The starting design was an 87-residue helical minibinder, modelled against an M15 family metallopeptidase from Actinomycetes, possibly a single domain of that protein.

Target sequence: MTVTHLDFTGTPRTGRLVVRDDVAQAVADVFRDLYAQRFPVERIEPVEAYGGSDDASMAANNTSAFNCRATTGGTGFSEHSYGTAIDLDPVQNPYVRGTTVLPEAGRAHLERTPAPGRVLAGDPVVEAFAARGFSWGGTWRTLKDYQHFSLSGG

Starting binder sequence: MAFEKLIELLEKAIETGSEKDFEKFVSYFRNNKKALGSEKDGGLSKSDLAEVTFMVEEVAYKWYSGSPEVLETMKDTLKDMKEIAAQ

Backbone model:
């Protein structure tokens, strides 16, 4: 699906997300709300533009979608317990677990005070996702995944 | 009870390193997610269940992709699950 976003310079851009048909409208509505909020999103490209590397995608500050099969009993790569997940502005919103910070550039964003592209508790960004059933990884107790919004929580 | 069982299965999988015990751990989680999130029965909150789900799927990805870091990730996950359970 094609989405419109404002980049960090305030310039309108067109991005691409690959999502399941049954969540496409919900995802479109989220990004429409983020645009109306003027929430900056640096780039939105499929992970295959990075050779399928999550690390390269995060380092580029790429907003991406993950699509999982419906939850089923089983073990393997094709088996996931959550549906669709969105990782938003990974540099401003790092994955943090112990001393591990991903992407590395996200170390500049460990203090969770207001700044462009940072997602904070109670922000309109979080509410826009929540209105469509996405849970935010920034409220987790042991690890923090500030970029992560998933439908399986909801 | 369901979350304590999940913790025990992960602990066993770490101890043995066997495919059989790892498959029991992942299958138990995927088959019992409803029981794990039953707030009336002392289950995990919605947020905690989402966090545990993320951790289990990360470990499963590393196991089935042959990651050299999988055992360390399993041990970190065990520690974090125990912290969640200690509430």
């Amino acid at each position: 699906m094609t989405v419109t976003h404002l980049d960090f310079t305030g310039t309108p851009r067109t991005g691409r997300l690959v999502v399941r048909d049954d969540v496409a409208q919900a995802v479109a509505d989220v990004f429409r709300d983020l645009y109306a909020q003027r929430f900056p999103v640096e780039r939105i490209e499929p992970v295959e533009a990075y050779g399928g590397s999550d690390d390269a995608s995060m380092a580029a500050n790429n907003t991406s979608a993950f699509n999982c099969r419906a939850t089923t009993g089983g073990t393997g790569f094709s088996e996931h317990s959550y549906g669709t997940a969105i990782d938003l502005d990974p540099v401003q919103n790092p994955y943090v677990r112990g001393t591990t910070v991903l992407p590395e550039a996200g170390r500049a964003h460990l203090e969770r005070t207001p700044a462009p592209g940072r997602v904070l508790a109670g922000d309109p960004v979080v509410e826009a996702f929540a209105a469509r059933g996405f849970s935010w990884g920034g409220t987790w107790r042991t690890l923090k995944d500030y970029q992560h919004f998933s439908l399986s929580g909801g | 009870m369901a979350f304590e069982k999940l913790i025990e299965l992960l602990e066993k999988a770490i101890e043995t390193g066997s495919e059989k015990d790892f498959e029991k751990f992942v299958s138990y989680f995927r088959n019992n997610k409803k029981a794990l999130g039953s707030e009336k029965d002392g289950g995990l909150s919605k947020s905690d269940l989402a966090e545990v789900t993320f951790m289990v799927e990360e470990v499963a990805y590393k196991w089935y992709s042959g990651s050299p870091e999988v055992l360390e990730t399993m041990k970190d996950t065990l520690k974090d699950m125990k912290e969640i359970a200690a509430q």

The binder's third helix supplied most of the interface. Its Glu51 hydrogen-bonded to the target's backbone from Arg141 to Leu143, its Phe54 lay against the target's Tyr95, Trp140, Leu143 and His148, and its Asp48 and Glu58 formed salt bridges with the target's Arg141 and Arg97, respectively. The second and fourth helices added contacts on the flanks.

All structures and binding changes here were predicted by computation, not observed in experiments. Each step made substitutions in the template, meaning the best design up to that point.

## Step 1: Thr53Ile + Glu57Asn + Asp80Gln + Gln87Ser

The binder's Thr53 and Glu57 rested on the target's Ser81 and Tyr82, with Glu57 also touching His80 and hydrogen-bonding to Ser81. Asp80 formed a salt bridge with the target's Arg97, and Gln87 hydrogen-bonded to its Arg141.

The variant's predicted grip was no tighter or looser than before, so the template stayed. Ile53 had no stable contact, while Asn57 and the binder's Val26 and Phe29 met the target's Phe77. Gln80 and Ser87 hydrogen-bonded to the same arginines as their predecessors. Gains and losses may have cancelled.

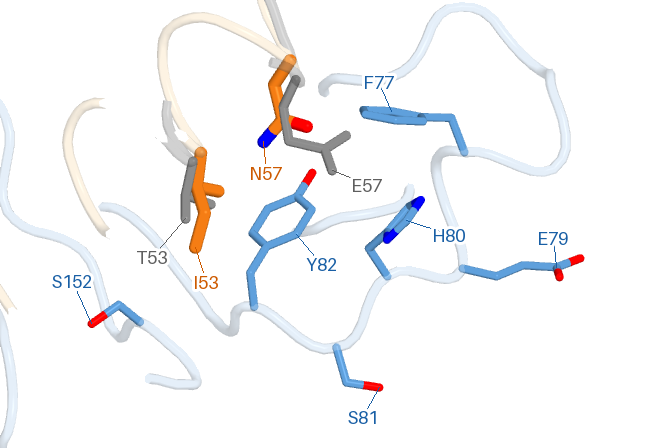
Glu57Asn and Thr53Ile near the target's Phe77, Ser81 and Tyr82, with old side chains in gray, new ones in orange and target residues in blue. Dashes in these pictures mark polar contacts in a single prediction; a bond that most other predictions lack is treated as absent in the text.

## Step 2: Tyr61Phe + Glu83Lys

The binder's Tyr61 had no lasting contact, and Glu83 leaned on the target's Thr142.

Judged against the template, the modelled hold was neither firmer nor looser, and the pair was dropped. Phe61 remained unengaged, and Lys83 still leaned on Thr142. That contact probably relied on the side chain's carbon stem more than its charge.

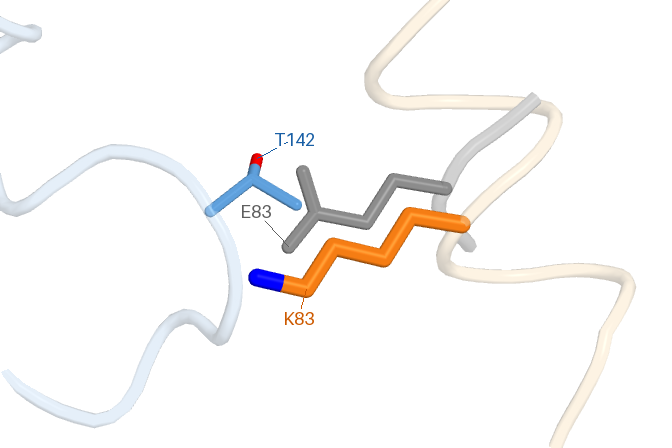
Glu83Lys beside the target's Thr142.

## Step 3: Tyr64Leu

The binder's Tyr64 lay against the target's Phe77.

Tyr64Leu was expected to leave affinity intact, and it was not kept. Leucine only grazed the target's Thr71, Thr75 and Phe77, suggesting that the original aromatic contact contributed little.

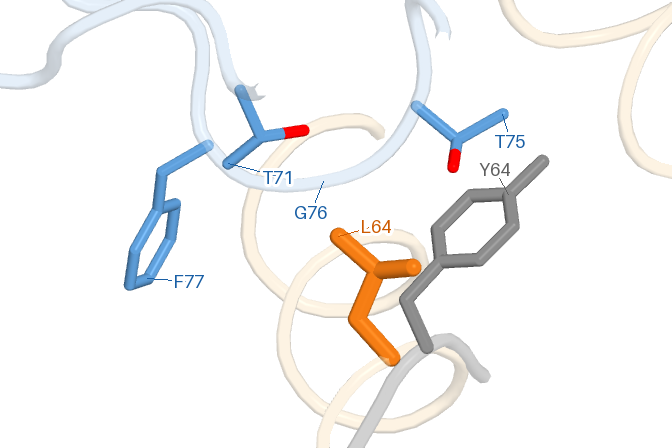
Tyr64Leu near the target's Thr71, Thr75 and Phe77.

## Step 4: Asp80Ser

The binder's Asp80, in the fourth helix, paired with the target's Arg97 and touched its Thr142.

On this prediction, Asp80Ser would make binding stronger, and the variant became the template. Serine hydrogen-bonded to both target residues. The binder's Asp76 backbone also gained a bond to Arg97, while Thr77 lost one. A small hydroxyl may have fitted this spot better than a carboxylate, which is costly to strip of water even when it forms a salt bridge.

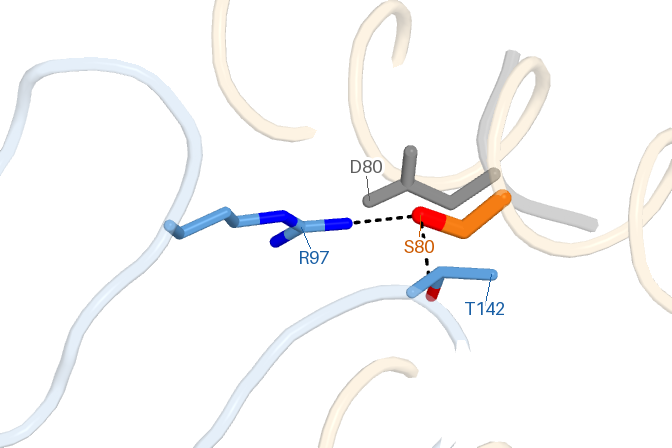
Asp80Ser with the target's Arg97 and Thr142.

## Step 5: Arg30Phe + Tyr61Trp + Thr77Ala + Ile84Val

The binder's Arg30 touched the target's Thr71, while Tyr61 and Thr77 brushed the target's Arg69 and Arg97, respectively. Ile84 nestled against the target's Arg141 and Thr142.

Together, these substitutions lowered predicted affinity sharply and were discarded. Phe30 reached the target's Phe77, and Trp61 its Cys68 and Thr71. Ala77 lost contact, and Val84 kept only a backbone hydrogen bond to Arg141. The added rings may have failed to repay the packing lost along the fourth helix, but no single cause was isolated.

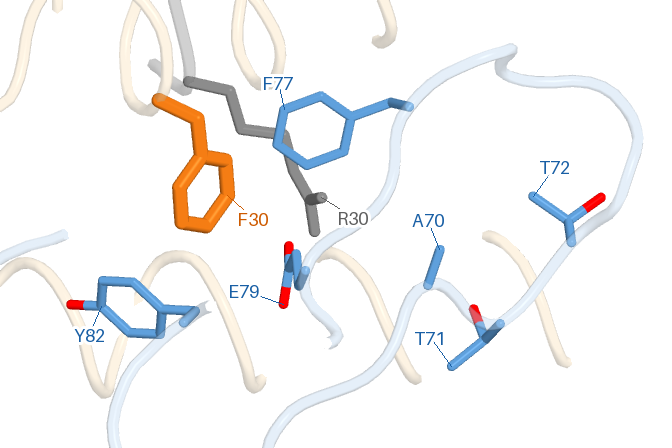
Arg30Phe near the target's Thr71, Thr72 and Phe77.

## Step 6: Lys33Arg

In this template, the binder's Lys33 made only glancing contact with the target's Ser152.

The Lys33Arg variant's computed grip was about the same, and the template stood. Arginine reached Ser152 just as faintly, as might be expected when one long, positive side chain replaces another at the rim.

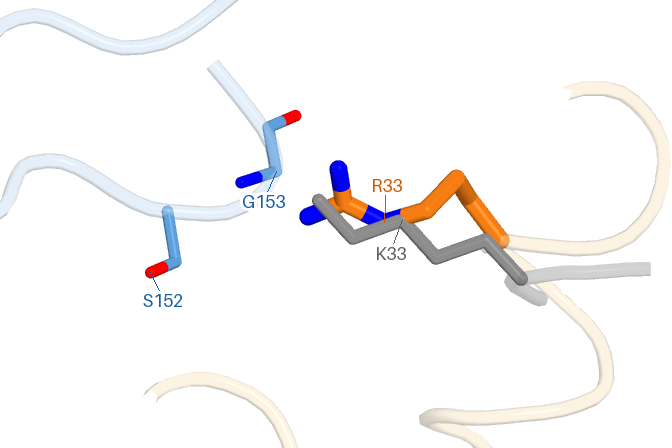
Lys33Arg near the target's Ser152 and Gly153.

## Step 7: Glu57Asn + Asp76Met

The binder's Glu57 now rested on the target's Tyr82, and Asp76 bonded to the target's Arg97 through its backbone.

Against the template, the predicted hold was firmer, and both substitutions were carried forward. Met76 kept the backbone bond and added packing against Arg97, while Asn57 skimmed the target's Phe77 and Gly154. The binder's Glu58 gained a hydrogen bond to the target's Tyr95, and Phe54 regained a contact with its Leu143 that had lapsed in step 4. Methionine's flexible, nonpolar chain plausibly suited the arginine's stem, though neither substitution was tested alone.

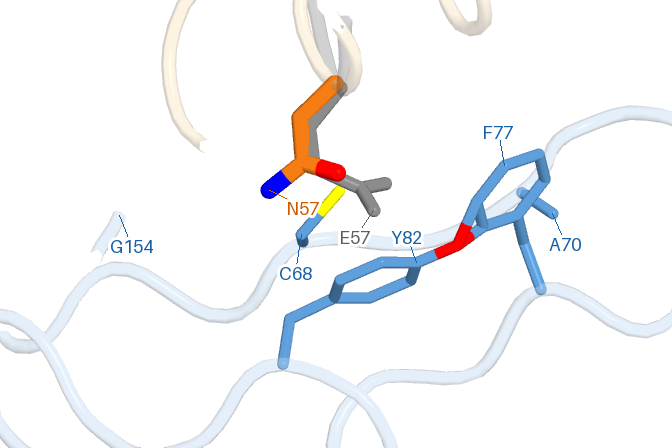
Glu57Asn near the target's Phe77, Tyr82 and Gly154.

## Step 8: Arg30Leu + Lys33Ser + Ser47His + Glu51Met

The binder's Arg30 lightly touched the target's Phe77, and Lys33 its Ser152 and Gly153. Ser47 hydrogen-bonded to the target's Thr139, and Glu51 to its backbone from Arg141 to Leu143 and the Thr142 side chain.

This set was expected to lower affinity greatly and was rejected. No reliable binding arrangement emerged. Methionine cannot reproduce a carboxylate's hydrogen bonds, which made Glu51Met a suspect, but the other substitutions could have contributed.

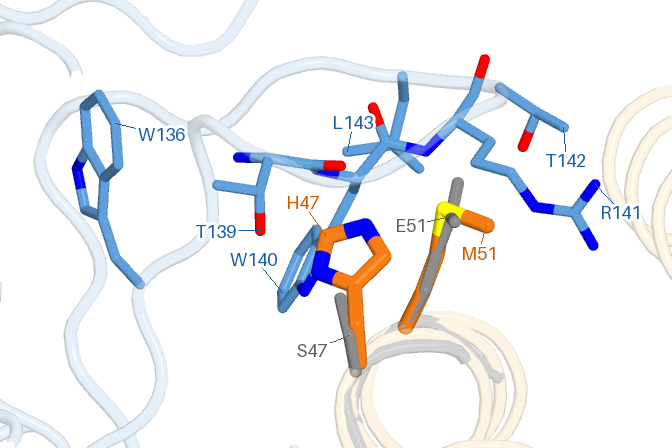
Glu51Met and Ser47His, laid onto the template's pose, near the target's Thr139, Trp140, Arg141 and Thr142.

## Step 9: Lys33Arg

Lys33Arg was tried on the newer template, where the binder's Lys33 brushed the target's Ser152 and Gly153.

By this prediction, binding would be no different, so lysine stayed. Arginine now lay on the target's Tyr82 and hydrogen-bonded to its Ser152 backbone. These extra contacts brought no clear benefit, perhaps because water competes well at an interface's edge.

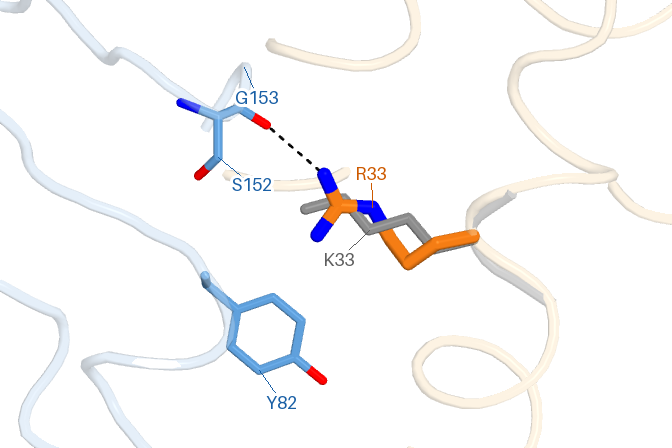
Lys33Arg with the target's Tyr82, Ser152 and Gly153.

## Step 10: Arg30Lys + Phe54Gly

The binder's Arg30 grazed the target's Phe77, while Phe54 sat among the target's Tyr95, Trp140, Leu143 and His148.

The pair cut computed affinity steeply and was set aside. Lys30 found no stable partner, and Gly54 scarcely reached Trp140 and His148. The binder shifted, its Glu51 lost the bond to the target's Leu143, and its Glu69 came near the like-charged Asp55 of the target. Phe54Gly was the likelier cause, since glycine would leave the pocket empty and tends to destabilize helices.

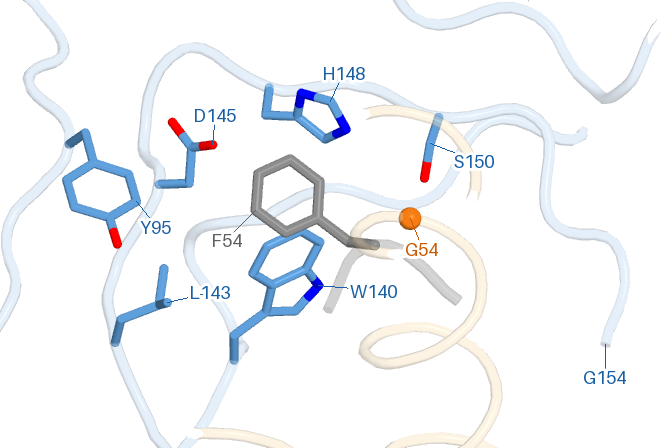
Phe54Gly among the target's Tyr95, Trp140, Leu143 and His148.

## Step 11: Arg30Lys + Gly43Ala + Ser47Thr + Ala50Asn

The binder's Arg30 again started out brushing the target's Phe77, and Gly43, in a loop, had no steady partner. Ser47 hydrogen-bonded to the target's Thr139, and Ala50 touched its Trp140 and Gly153.

The variant's predicted grip was tighter than before, making it the new template. Lys30 settled against the target's Gly76, and Ala43 stayed clear of the interface. Thr47 packed against the target's Thr139 and Trp140, while Asn50 hydrogen-bonded to its Ser135 and kept the Gly153 contact. Threonine's extra methyl and asparagine's amide may have improved the fit, but the credit belonged to the set. The presence of Lys30 here also pointed to Phe54Gly as the trouble in step 10.

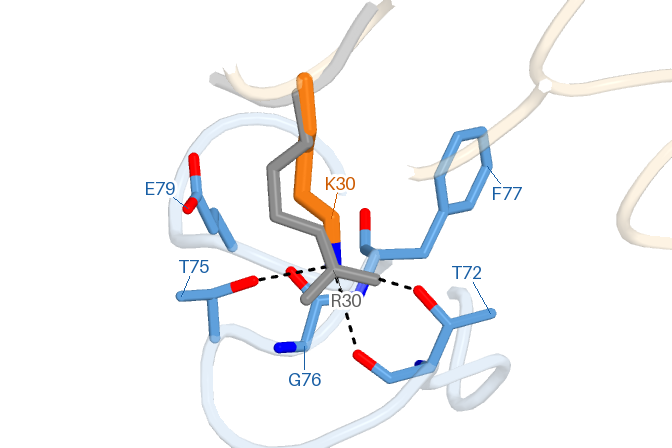
Arg30Lys near the target's Thr75, Gly76 and Phe77.

## Step 12: Glu51Trp

The binder's Glu51 lay against the target's Trp140 and Thr142 and hydrogen-bonded along its Arg141 to Leu143 stretch.

Compared with the template, the modelled hold was far looser, and glutamate stayed. The variant could not be placed on the target with confidence. This lone substitution showed that position 51 mattered, probably because a carboxylate accepts hydrogen bonds from successive backbone NH groups, which a bulky indole cannot do.

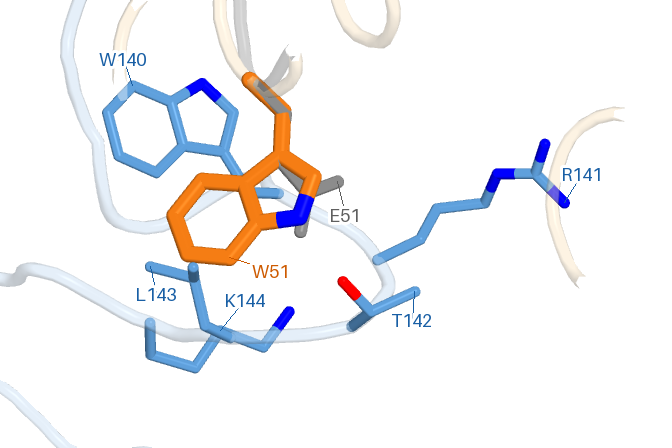
Glu51Trp, laid onto the template's pose, beside the target's Trp140, Arg141, Thr142 and Leu143.

## Step 13: Glu51Trp + Tyr61Arg

This step replaced the same hydrogen-bonding Glu51 along with the binder's Tyr61, which had no stable target contact.

The combination was expected to reduce affinity severely and was not adopted. Again the model found no dependable pose. Glu51Trp alone had been enough for that, and arginine at position 61 offered no rescue.

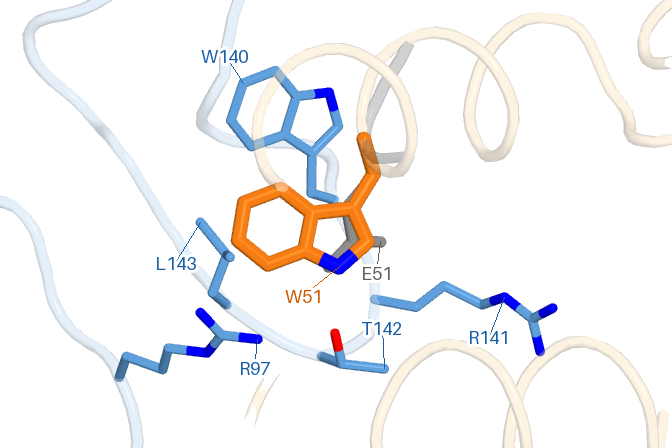
Glu51Trp, laid onto the template's pose, near the target's Arg97, Trp140 and Thr142.

## Step 14: Glu51Pro

Here proline replaced the binder's Glu51, the partner of the target's Arg141 to Leu143 backbone.

On this prediction, Glu51Pro would make binding much weaker, so the template was retained. The binder's placement became uncertain. Proline offers no side-chain hydrogen bonds, and it may also have distorted the third helix.

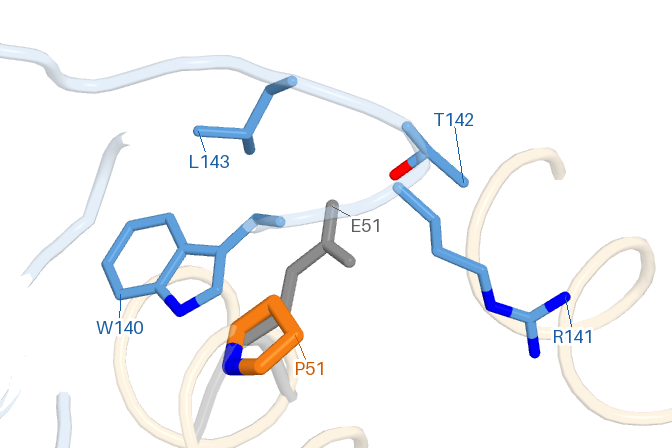
Glu51Pro, laid onto the template's pose, beside the target's Arg141, Thr142 and Leu143.

## Step 15: Glu51Ser + Phe54Trp

The binder's Glu51 held the same backbone stretch, and Phe54 was surrounded by the target's Tyr95, Trp140, Leu143, Asp145, His148 and Gly154.

These substitutions lowered predicted affinity drastically and were discarded. No trustworthy complex resulted. Serine was probably too short to stand in for glutamate, and tryptophan may have crowded the pocket, though its separate effect remained unknown.

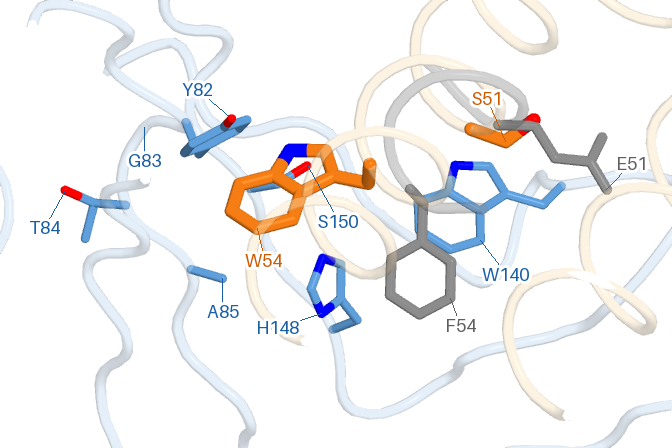
Phe54Trp and Glu51Ser with the target's Tyr82, Trp140, His148 and Ser150.

## Step 16: Lys30His

The binder's Lys30 rested against the target's Gly76.

The Lys30His variant's computed grip was essentially unchanged, and lysine was kept. Histidine lay on the target's Phe77 instead, while the binder's Thr77 lost a hydrogen bond to the target's Arg97. One peripheral contact appeared to serve about as well as the other.

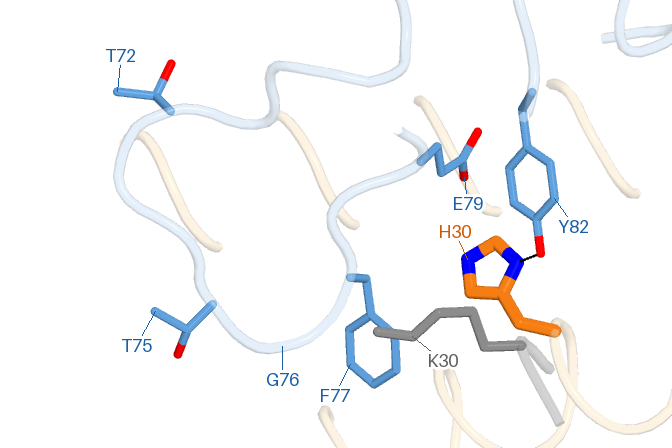
Lys30His near the target's Gly76 and Phe77.

## The final design and what the target wanted

The best design was the template from step 11, carrying Arg30Lys + Gly43Ala + Ser47Thr + Ala50Asn + Glu57Asn + Asp76Met + Asp80Ser. It was predicted to bind far better than the starting design, with a confidently modelled interface.

Final binder sequence: MAFEKLIELLEKAIETGSEKDFEKFVSYFKNNKKALGSEKDGALSKTDLNEVTFMVNEVAYKWYSGSPEVLETMKMTLKSMKEIAAQ

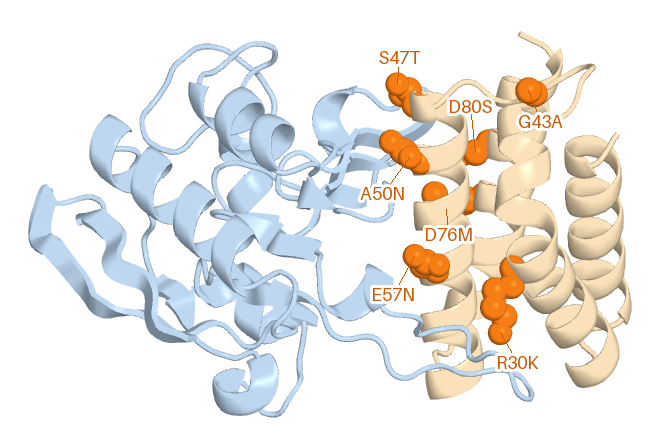
The final complex, with the target in pale blue, the binder in pale orange and the side chains that differ from the start as orange spheres.

Above all, the predictions favored glutamate at binder position 51, facing the target's Arg141 to Leu143 backbone, and phenylalanine at 54, in the pocket lined by the target's Tyr95, Trp140, Leu143 and His148. The binder's Asp48 and Glu58 supplied salt bridges to the target's Arg141 and Arg97, but neither was varied.

Around that core, the predictions favored a small, neutral hydroxyl at binder position 80, bonding to the target's Arg97 and Thr142. Methionine at 76 with asparagine at 57, and threonine at 47 with asparagine at 50, were favored only as parts of combinations. Binder positions 33, 64 and 83 tolerated the alternatives tried, and histidine could replace lysine at 30.

The changes to avoid were replacing Glu51, which was heavily penalized in every variant that did so, and, on less direct evidence, emptying the Phe54 pocket or adding large rings at 30 and 61 while trimming the fourth helix's side chains.